Biochemist: The target is a barstar family protein from Streptomyces: MYSMTTAGGAGGRAAFFNAVRAVLPLDPPVVSSHSLDALSDSLWGGIYSTDDQKIAIIWEDSLRFFEDSPKEFEDACSVLAEVAESLTDEAFTVGRPKQVRVFVSRE

The starting binder is a nanobody: EVQLVESGGGLVQAGGSLRLFCAASGFTLGGFWISWLRQAPGKRREWVALIIYDILAMYADSVKDRFTISRDNAKNTVSLQMNSLKPEDTAIYFCARDERLSKASGGLEPDYWGQGTQVTVSS

Backbone model:
Amino acid sequence: MYSMTTAGGAGGRAAFFNAVRAVLPLDPPVVSSHSLDALSDSLWGGIYSTDDQKIAIIWEDSLRFFEDSPKEFEDACSVLAEVAESLTDEAFTVGRPKQVRVFVSRE
Amino acid sequence: EVQLVESGGGLVQAGGSLRLFCAASGFTLGGFWISWLRQAPGKRREWVALIIYDILAMYADSVKDRFTISRDNAKNTVSLQMNSLKPEDTAIYFCARDERLSKASGGLEPDYWGQGTQVTVSS
């Protein structure tokens, strides 16, 4: 289980990147906060490389982020959901699919 | 033609449970964002829960830990399991489709939704 929060920062893309970098597995590491595609690829690789078959990602305290940056919130949710959905695919994972769930808590 | 049809509503005692269903036709759920909304008499429509794929779920604070959204891709349906129901949960519940959230929560406007199903929780 991975628990991330955006409570410590303002909204926006950088706050999402910082929250992900702090707790989620990334391979390769992502140092900039500009490319969501780079983050998606890194997060996919990071989760794929773990030994766990079942993964839960919890995004807590998301309300402030949503209120400050609704477009970035939508993009962030899409990144998490699309990476997770892609990890369920037998072909993409070369026979090692993951079961990933994402829970977004407003508080 | 895109359609969303809600079912499963009814009258239930406080503390009870009810399961709502949303049947989609004219499109495959796919990567669409599917929400449950509700509207109580005399109140504004309120967002309740969201699901993307069978992966990401988000809930309004008022229903967190009591409601569970899920979907069945084979049946092209989304469901809302409602436990520990309270009189405050009484409303017409709507299933809605949006490609993505496009506005702040108070201004959410999905591109399709159904006619709704009535849930009444008696004390």

Where do they meet?

Structural biologist: All structures and outcomes here are computed, not measured. Numbering is sequential along each chain, not an antibody scheme. The site combines a helical face, including the target's Glu74, Ala81 and Glu85, with a strand from Val100 to Ser105. The binder's CDR2 pairs with that strand through backbone hydrogen bonds and leans against the helical face, while CDR3 lies near the target's Phe66 and Glu74.

Biochemist: Take the best design so far as the parent each time. Is binding better after I55E?

Structural biologist: No, it's predicted to be far worse. In CDR2, Ile55 rests against the target's Ala84, Glu85 and Val102. The variant has no reliable pose, plausibly because glutamate brings negative charge beside Glu85.

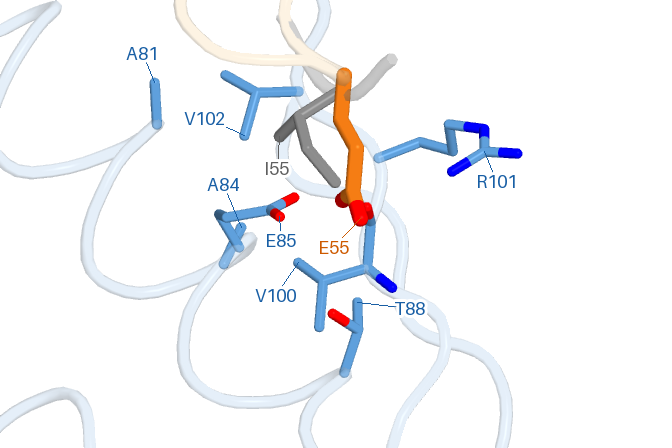
I55E near the target's Ala84, Glu85 and Val102, with the old side chain gray, the new one orange and target residues blue. The close-ups each come from a single predicted structure, whose polar contacts are dashed; a bond that most other predictions lack is treated as absent in the text.

Biochemist: Y53F would impair recognition of the target. True?

Structural biologist: True, severely, in the prediction. CDR2's Tyr53 lies against the target's Ala81, Glu82 and Glu85, and with phenylalanine the binder can't be placed confidently. Only the hydroxyl is removed, suggesting that this acidic patch prefers a ring with a polar tip.

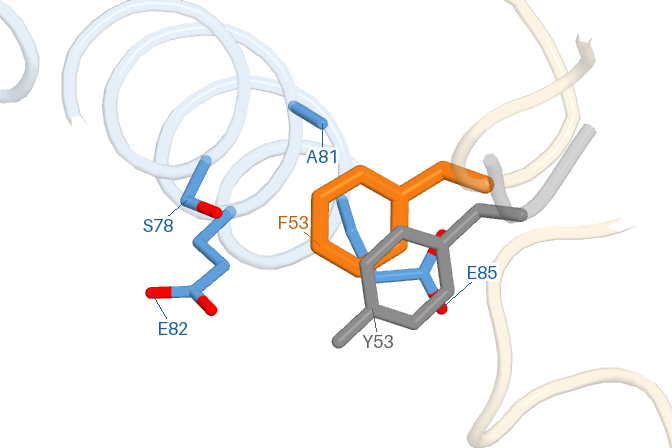
Y53F beside the target's Ala81, Glu82 and Glu85.

Biochemist: Does S105F improve on the parent?

Structural biologist: No, predicted binding declines. The binder's Ser105, in CDR3, has no consistent target contact, and the variant's placement is uncertain, so contacts don't explain the loss.

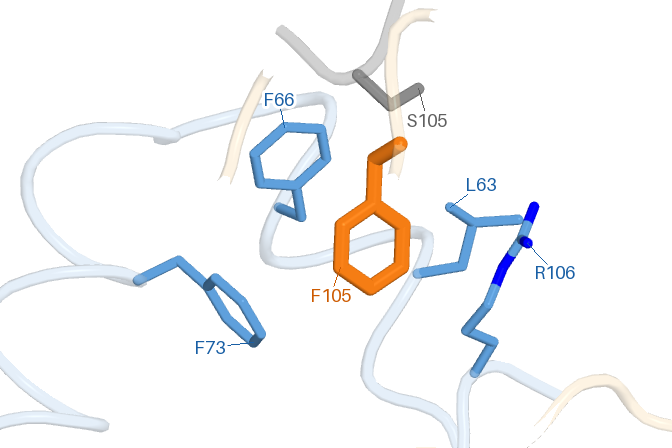
S105F with the target's Phe66, Phe73 and Arg106.

Biochemist: Is binding worse or better with Y59N and S105T together?

Structural biologist: Far worse, as modelled. CDR2's Tyr59 only grazes the target's Val104 and Arg106, and CDR3's Ser105 has no steady partner. No dependable pose emerges. The tyrosine might support the nanobody's own structure, but the two effects can't be separated.

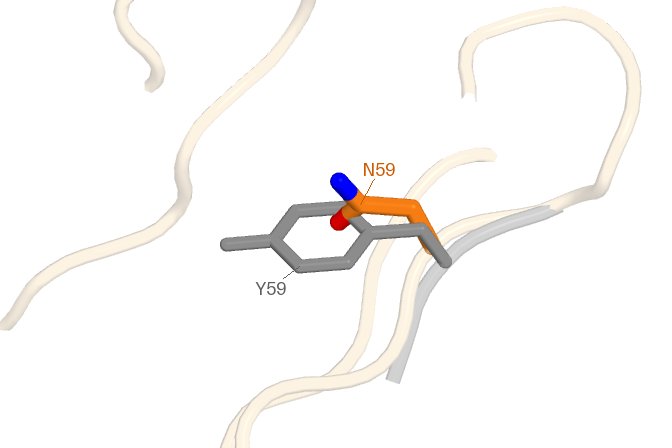
Y59N, with no target residue close enough to draw.

Biochemist: Any binding penalty from D54R?

Structural biologist: Yes, a large predicted one. Asp54 in CDR2 has a backbone hydrogen bond with the target's Arg101. Putting another arginine there may cause repulsion or disturb the loop, though the resulting complex is too uncertain to tell.

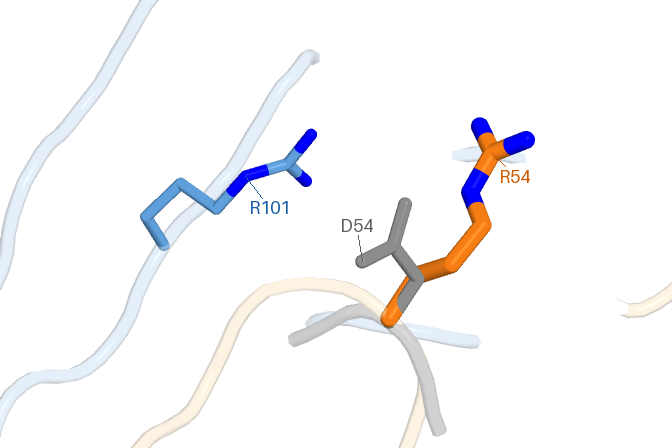
D54R beside the target's Arg101.

Biochemist: Is binding better after R100T, or not?

Structural biologist: It's expected to be far worse. CDR3's Arg100 sits near the target's Lys71, so removing its positive charge might seem helpful. Yet the threonine design finds no convincing pose, which that contact doesn't explain.

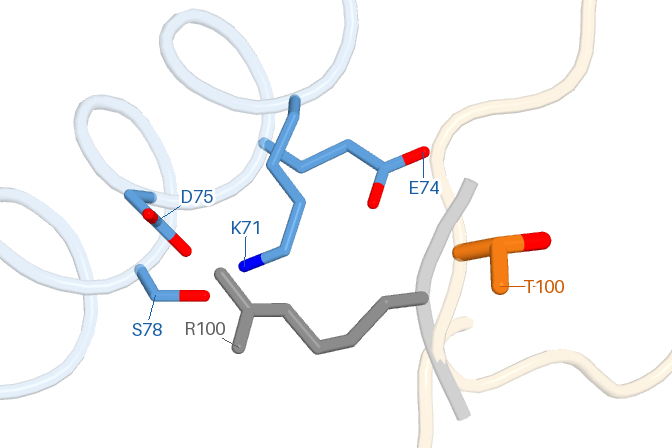
R100T near the target's Lys71, Glu74 and Asp75.

Biochemist: I52L with I55T would impair recognition. True?

Structural biologist: Not true; predicted recognition improves, and this becomes the parent. In CDR2, Leu52 touches the target's Ala81 as isoleucine did. Thr55 keeps the contact with the target's Ala84 and the backbone pairing with Val102, and adds a hydrogen bond to Ala81's backbone. Threonine is branched like isoleucine but offers a hydroxyl, which may help, although neither substitution is tested alone.

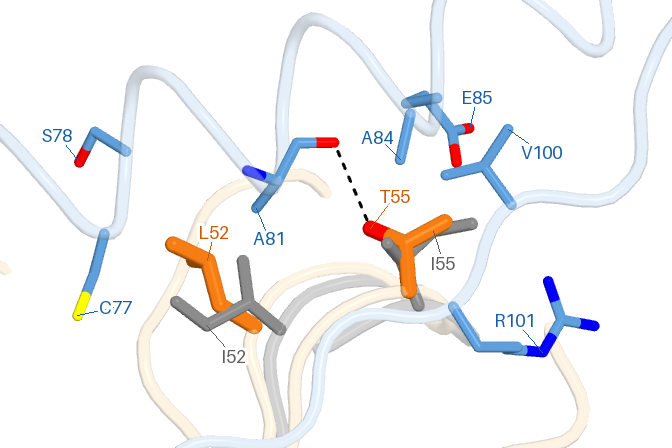
I52L and I55T with the target's Cys77, Ala81, Ala84 and Glu85.

Biochemist: Compared with that parent, does K103F improve binding?

Structural biologist: No, computed binding declines. CDR3's Lys103 just brushes the target's Phe66, whereas phenylalanine settles against Phe66, Phe73 and Arg106. The added contacts don't account for the decline; perhaps the ring forces a less favorable loop shape.

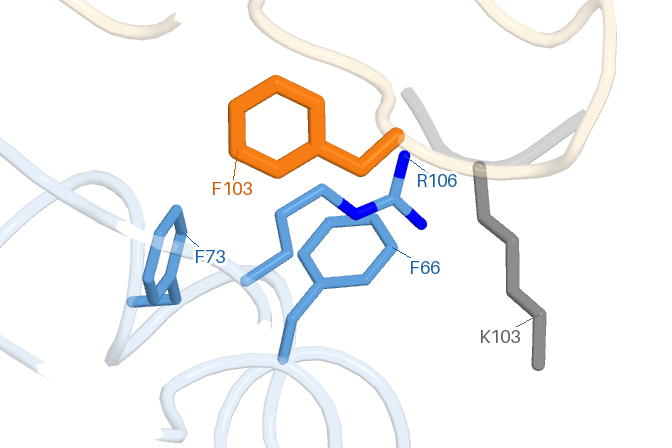
K103F with the target's Phe66, Phe73 and Arg106.

Biochemist: Worse or better with A57M?

Structural biologist: Better, by prediction, so it's carried forward. CDR2's Ala57 makes backbone hydrogen bonds with the target's Val102 and Val104. Methionine preserves them and also reaches the target's Arg101 and Phe103. Its long, flexible side chain probably covers strand surface that alanine leaves open.

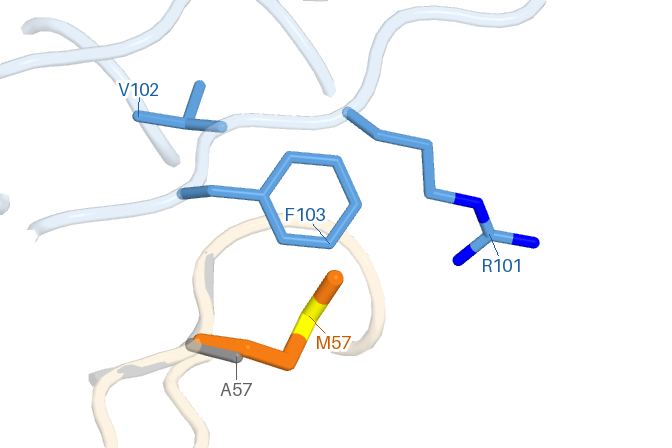
A57M alongside the target's Arg101, Val102 and Phe103.

Biochemist: Any penalty from L52G with M58L?

Structural biologist: Yes, a heavy one is predicted. In CDR2, Leu52 contacts the target's Ala81, and Met58 its Phe73, Val104 and Arg106. The variant has no trustworthy pose. Glycine removes a side chain and leucine has less reach than methionine, so either could spoil the fit.

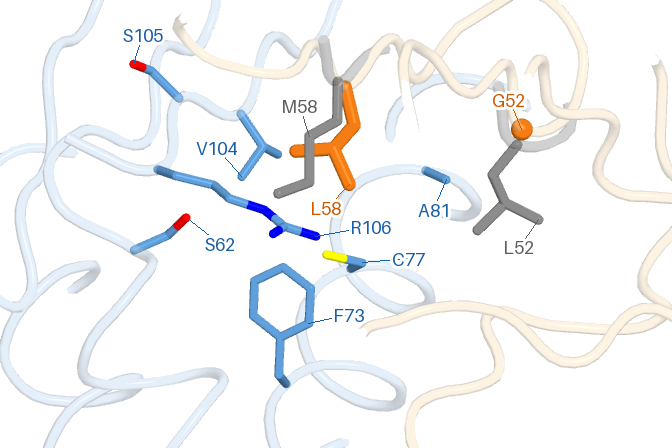
L52G and M58L with the target's Phe73, Ala81, Val104 and Arg106.

Biochemist: Is binding better after T55L with S102T?

Structural biologist: No, it's modelled as far worse. The binder's Leu55 retains packing and strand pairing but lacks the hydroxyl that bonds to the target's Ala81. In this parent, CDR3's Ser102 touches the target's Lys71 and hydrogen-bonds to Glu74; threonine instead contacts Pro70. Both loops lose polar bonds, and either loss could matter.

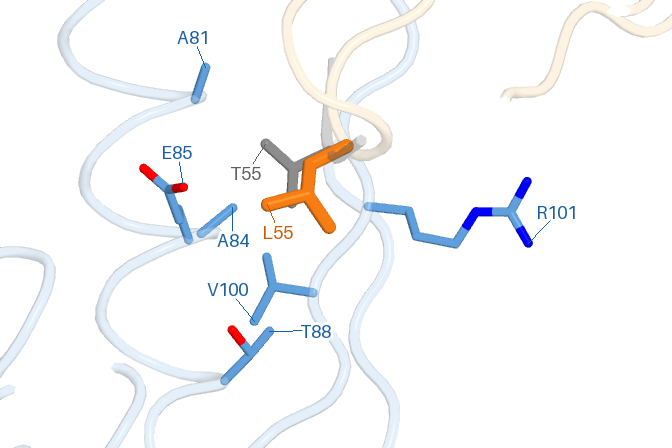
T55L beside the target's Ala81, Ala84 and Glu85.

Biochemist: Y53D with R100K would impair recognition. True?

Structural biologist: True, according to the prediction. The binder's Asp53 trades tyrosine's helix packing for a negative charge near the target's Glu85. The parent's Arg100 now forms a salt bridge with the target's Glu74, which lysine hardly reaches. The binder's Trp47 gains contact with the target's Arg106, apparently too little to compensate.

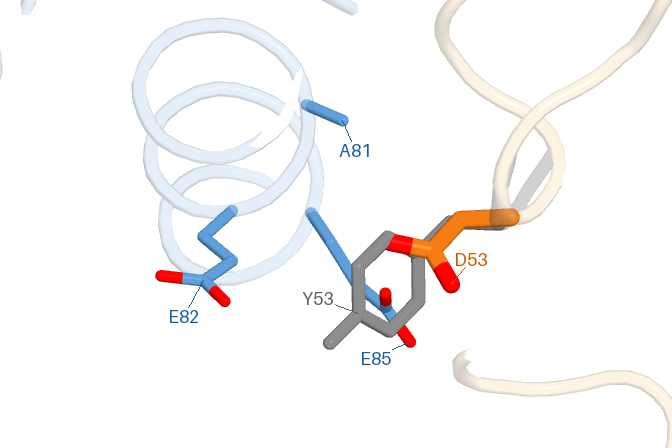
Y53D beside the target's Ala81, Glu82 and Glu85.

Biochemist: Does Y53D paired with M57T improve on the parent?

Structural biologist: No, predicted binding falls sharply, and the pose is unresolved. The design gives up both the ring lying on the target's helix and the methionine covering its Arg101 and Phe103. That plausibly weakens CDR2's hold on both parts of the site.

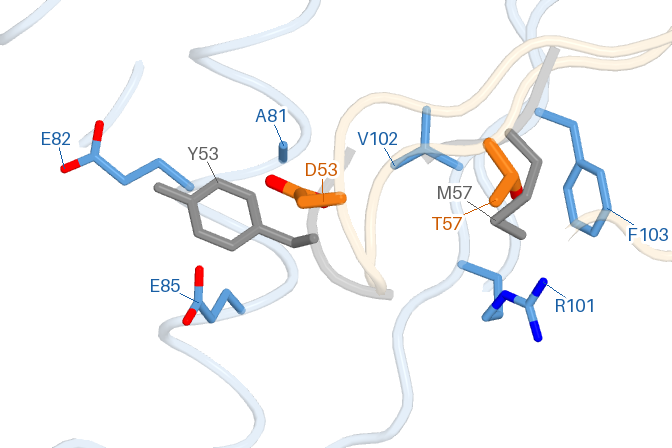
Y53D and M57T with the target's Glu82, Glu85, Arg101 and Phe103.

Biochemist: Is binding worse or better with L52D and Y53F?

Structural biologist: Far worse in the prediction, with no credible placement. Aspartate puts a charge where the binder's Leu52 meets the target's nonpolar Ala81. But Y53F alone is already damaging in the starting design, so aspartate's share is unknown.

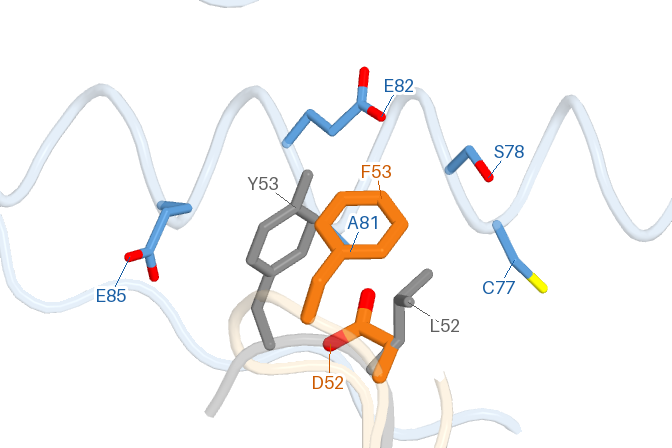
L52D and Y53F near the target's Cys77, Ala81, Glu82 and Glu85.

Biochemist: Any penalty from T55G?

Structural biologist: Yes, a large computed penalty, and the binder's position becomes uncertain. Glycine can supply neither Thr55's hydrogen bond to the target's Ala81 nor its packing against Ala84 and Glu85. Its flexibility may also loosen the strand pairing.

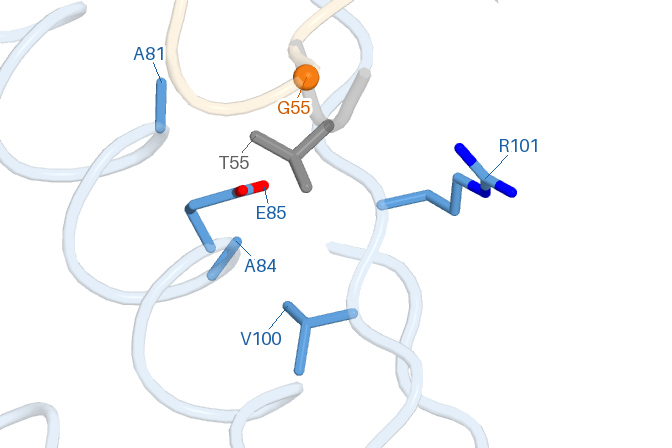
T55G near the target's Ala81, Ala84 and Glu85.

Biochemist: Is binding better after T55M with S102Y, or not?

Structural biologist: It's predicted to be worse. The binder's Met55 lies against the target's Ala81, Ala84 and Glu85 without threonine's side-chain hydrogen bond. In CDR3, Tyr102 only skims the target's Glu74, and Leu101 loses its backbone bond to that residue. The binder gains a salt bridge from Asp54 to the target's Arg101 and a contact from Trp47 to its Arg106, but the losses seem to outweigh them.

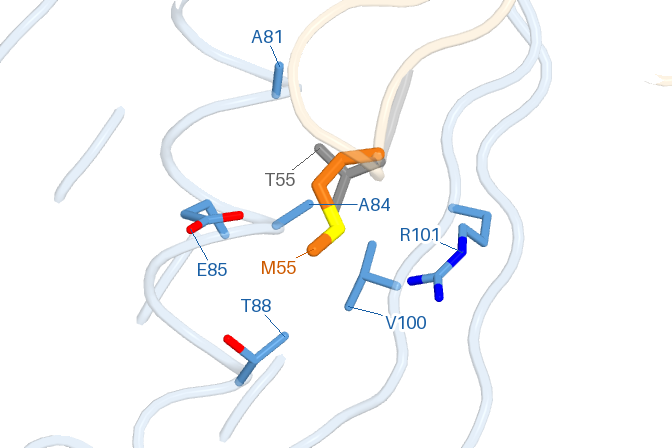
T55M beside the target's Ala81, Ala84 and Glu85.

Biochemist: M57V with M58N would impair recognition. True?

Structural biologist: True, and the predicted loss is large. The binder's Val57 keeps the backbone pairing and touches the target's Phe103 but no longer Arg101. Asn58 retains the target's Val104 while losing Phe73 and Arg106, although the binder's Trp47 picks up the latter. These shorter side chains probably leave too much surface uncovered.

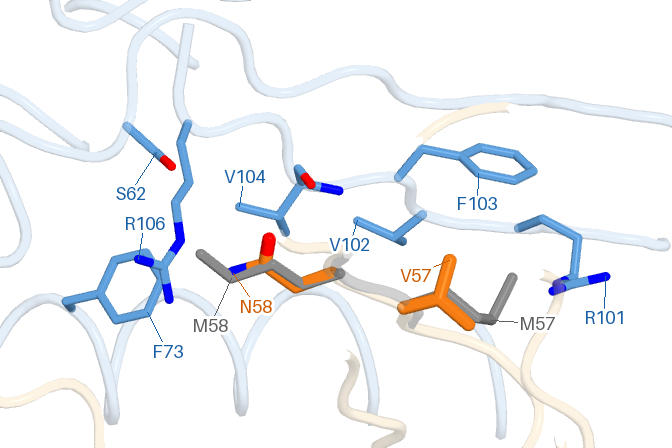
M57V and M58N with the target's Phe73, Arg101, Phe103, Val104 and Arg106.

Biochemist: Which design comes out best overall?

Structural biologist: The one carrying I52L, I55T and A57M. It's predicted to bind far better than the start, with moderate confidence in the modelled interface. Its sequence is: EVQLVESGGGLVQAGGSLRLFCAASGFTLGGFWISWLRQAPGKRREWVALILYDTLMMYADSVKDRFTISRDNAKNTVSLQMNSLKPEDTAIYFCARDERLSKASGGLEPDYWGQGTQVTVSS

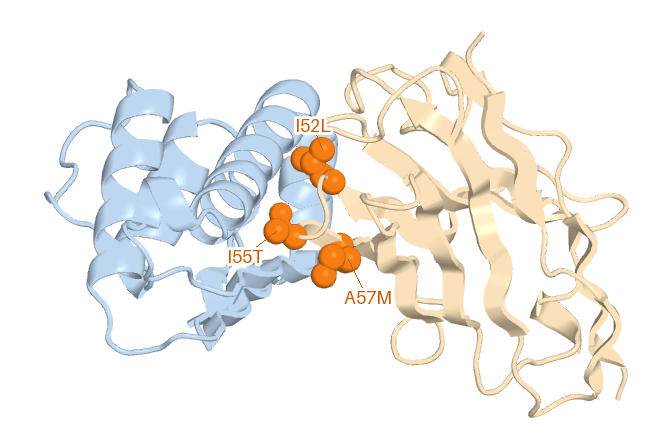
The whole final complex, with the target pale blue, the binder pale orange and side chains that differ from the start as orange spheres.

Biochemist: So what does this target want from a binder?

Structural biologist: The predictions favor a CDR2 that holds strand and helix together. Its backbone pairs with the target's Val102 and Val104, while methionines at binder positions 57 and 58 supply long, nonpolar side chains. Toward the helix, they favor leucine at 52, tyrosine with its hydroxyl at 53, and threonine at 55, which both packs and hydrogen-bonds. The binder's Trp33 and Leu56 add packing, though no design varies them. In CDR3, Arg100 and the small, polar Ser102 suit the target's Glu74.

They disfavor acidic residues at binder positions 53 and 55 near the target's Glu85, glycine at 55, arginine at 54, and phenylalanine at 53, 103 or 105. Shortening the methionines or enlarging binder residues 55 and 102 also looks unfavorable, though that evidence comes from paired substitutions.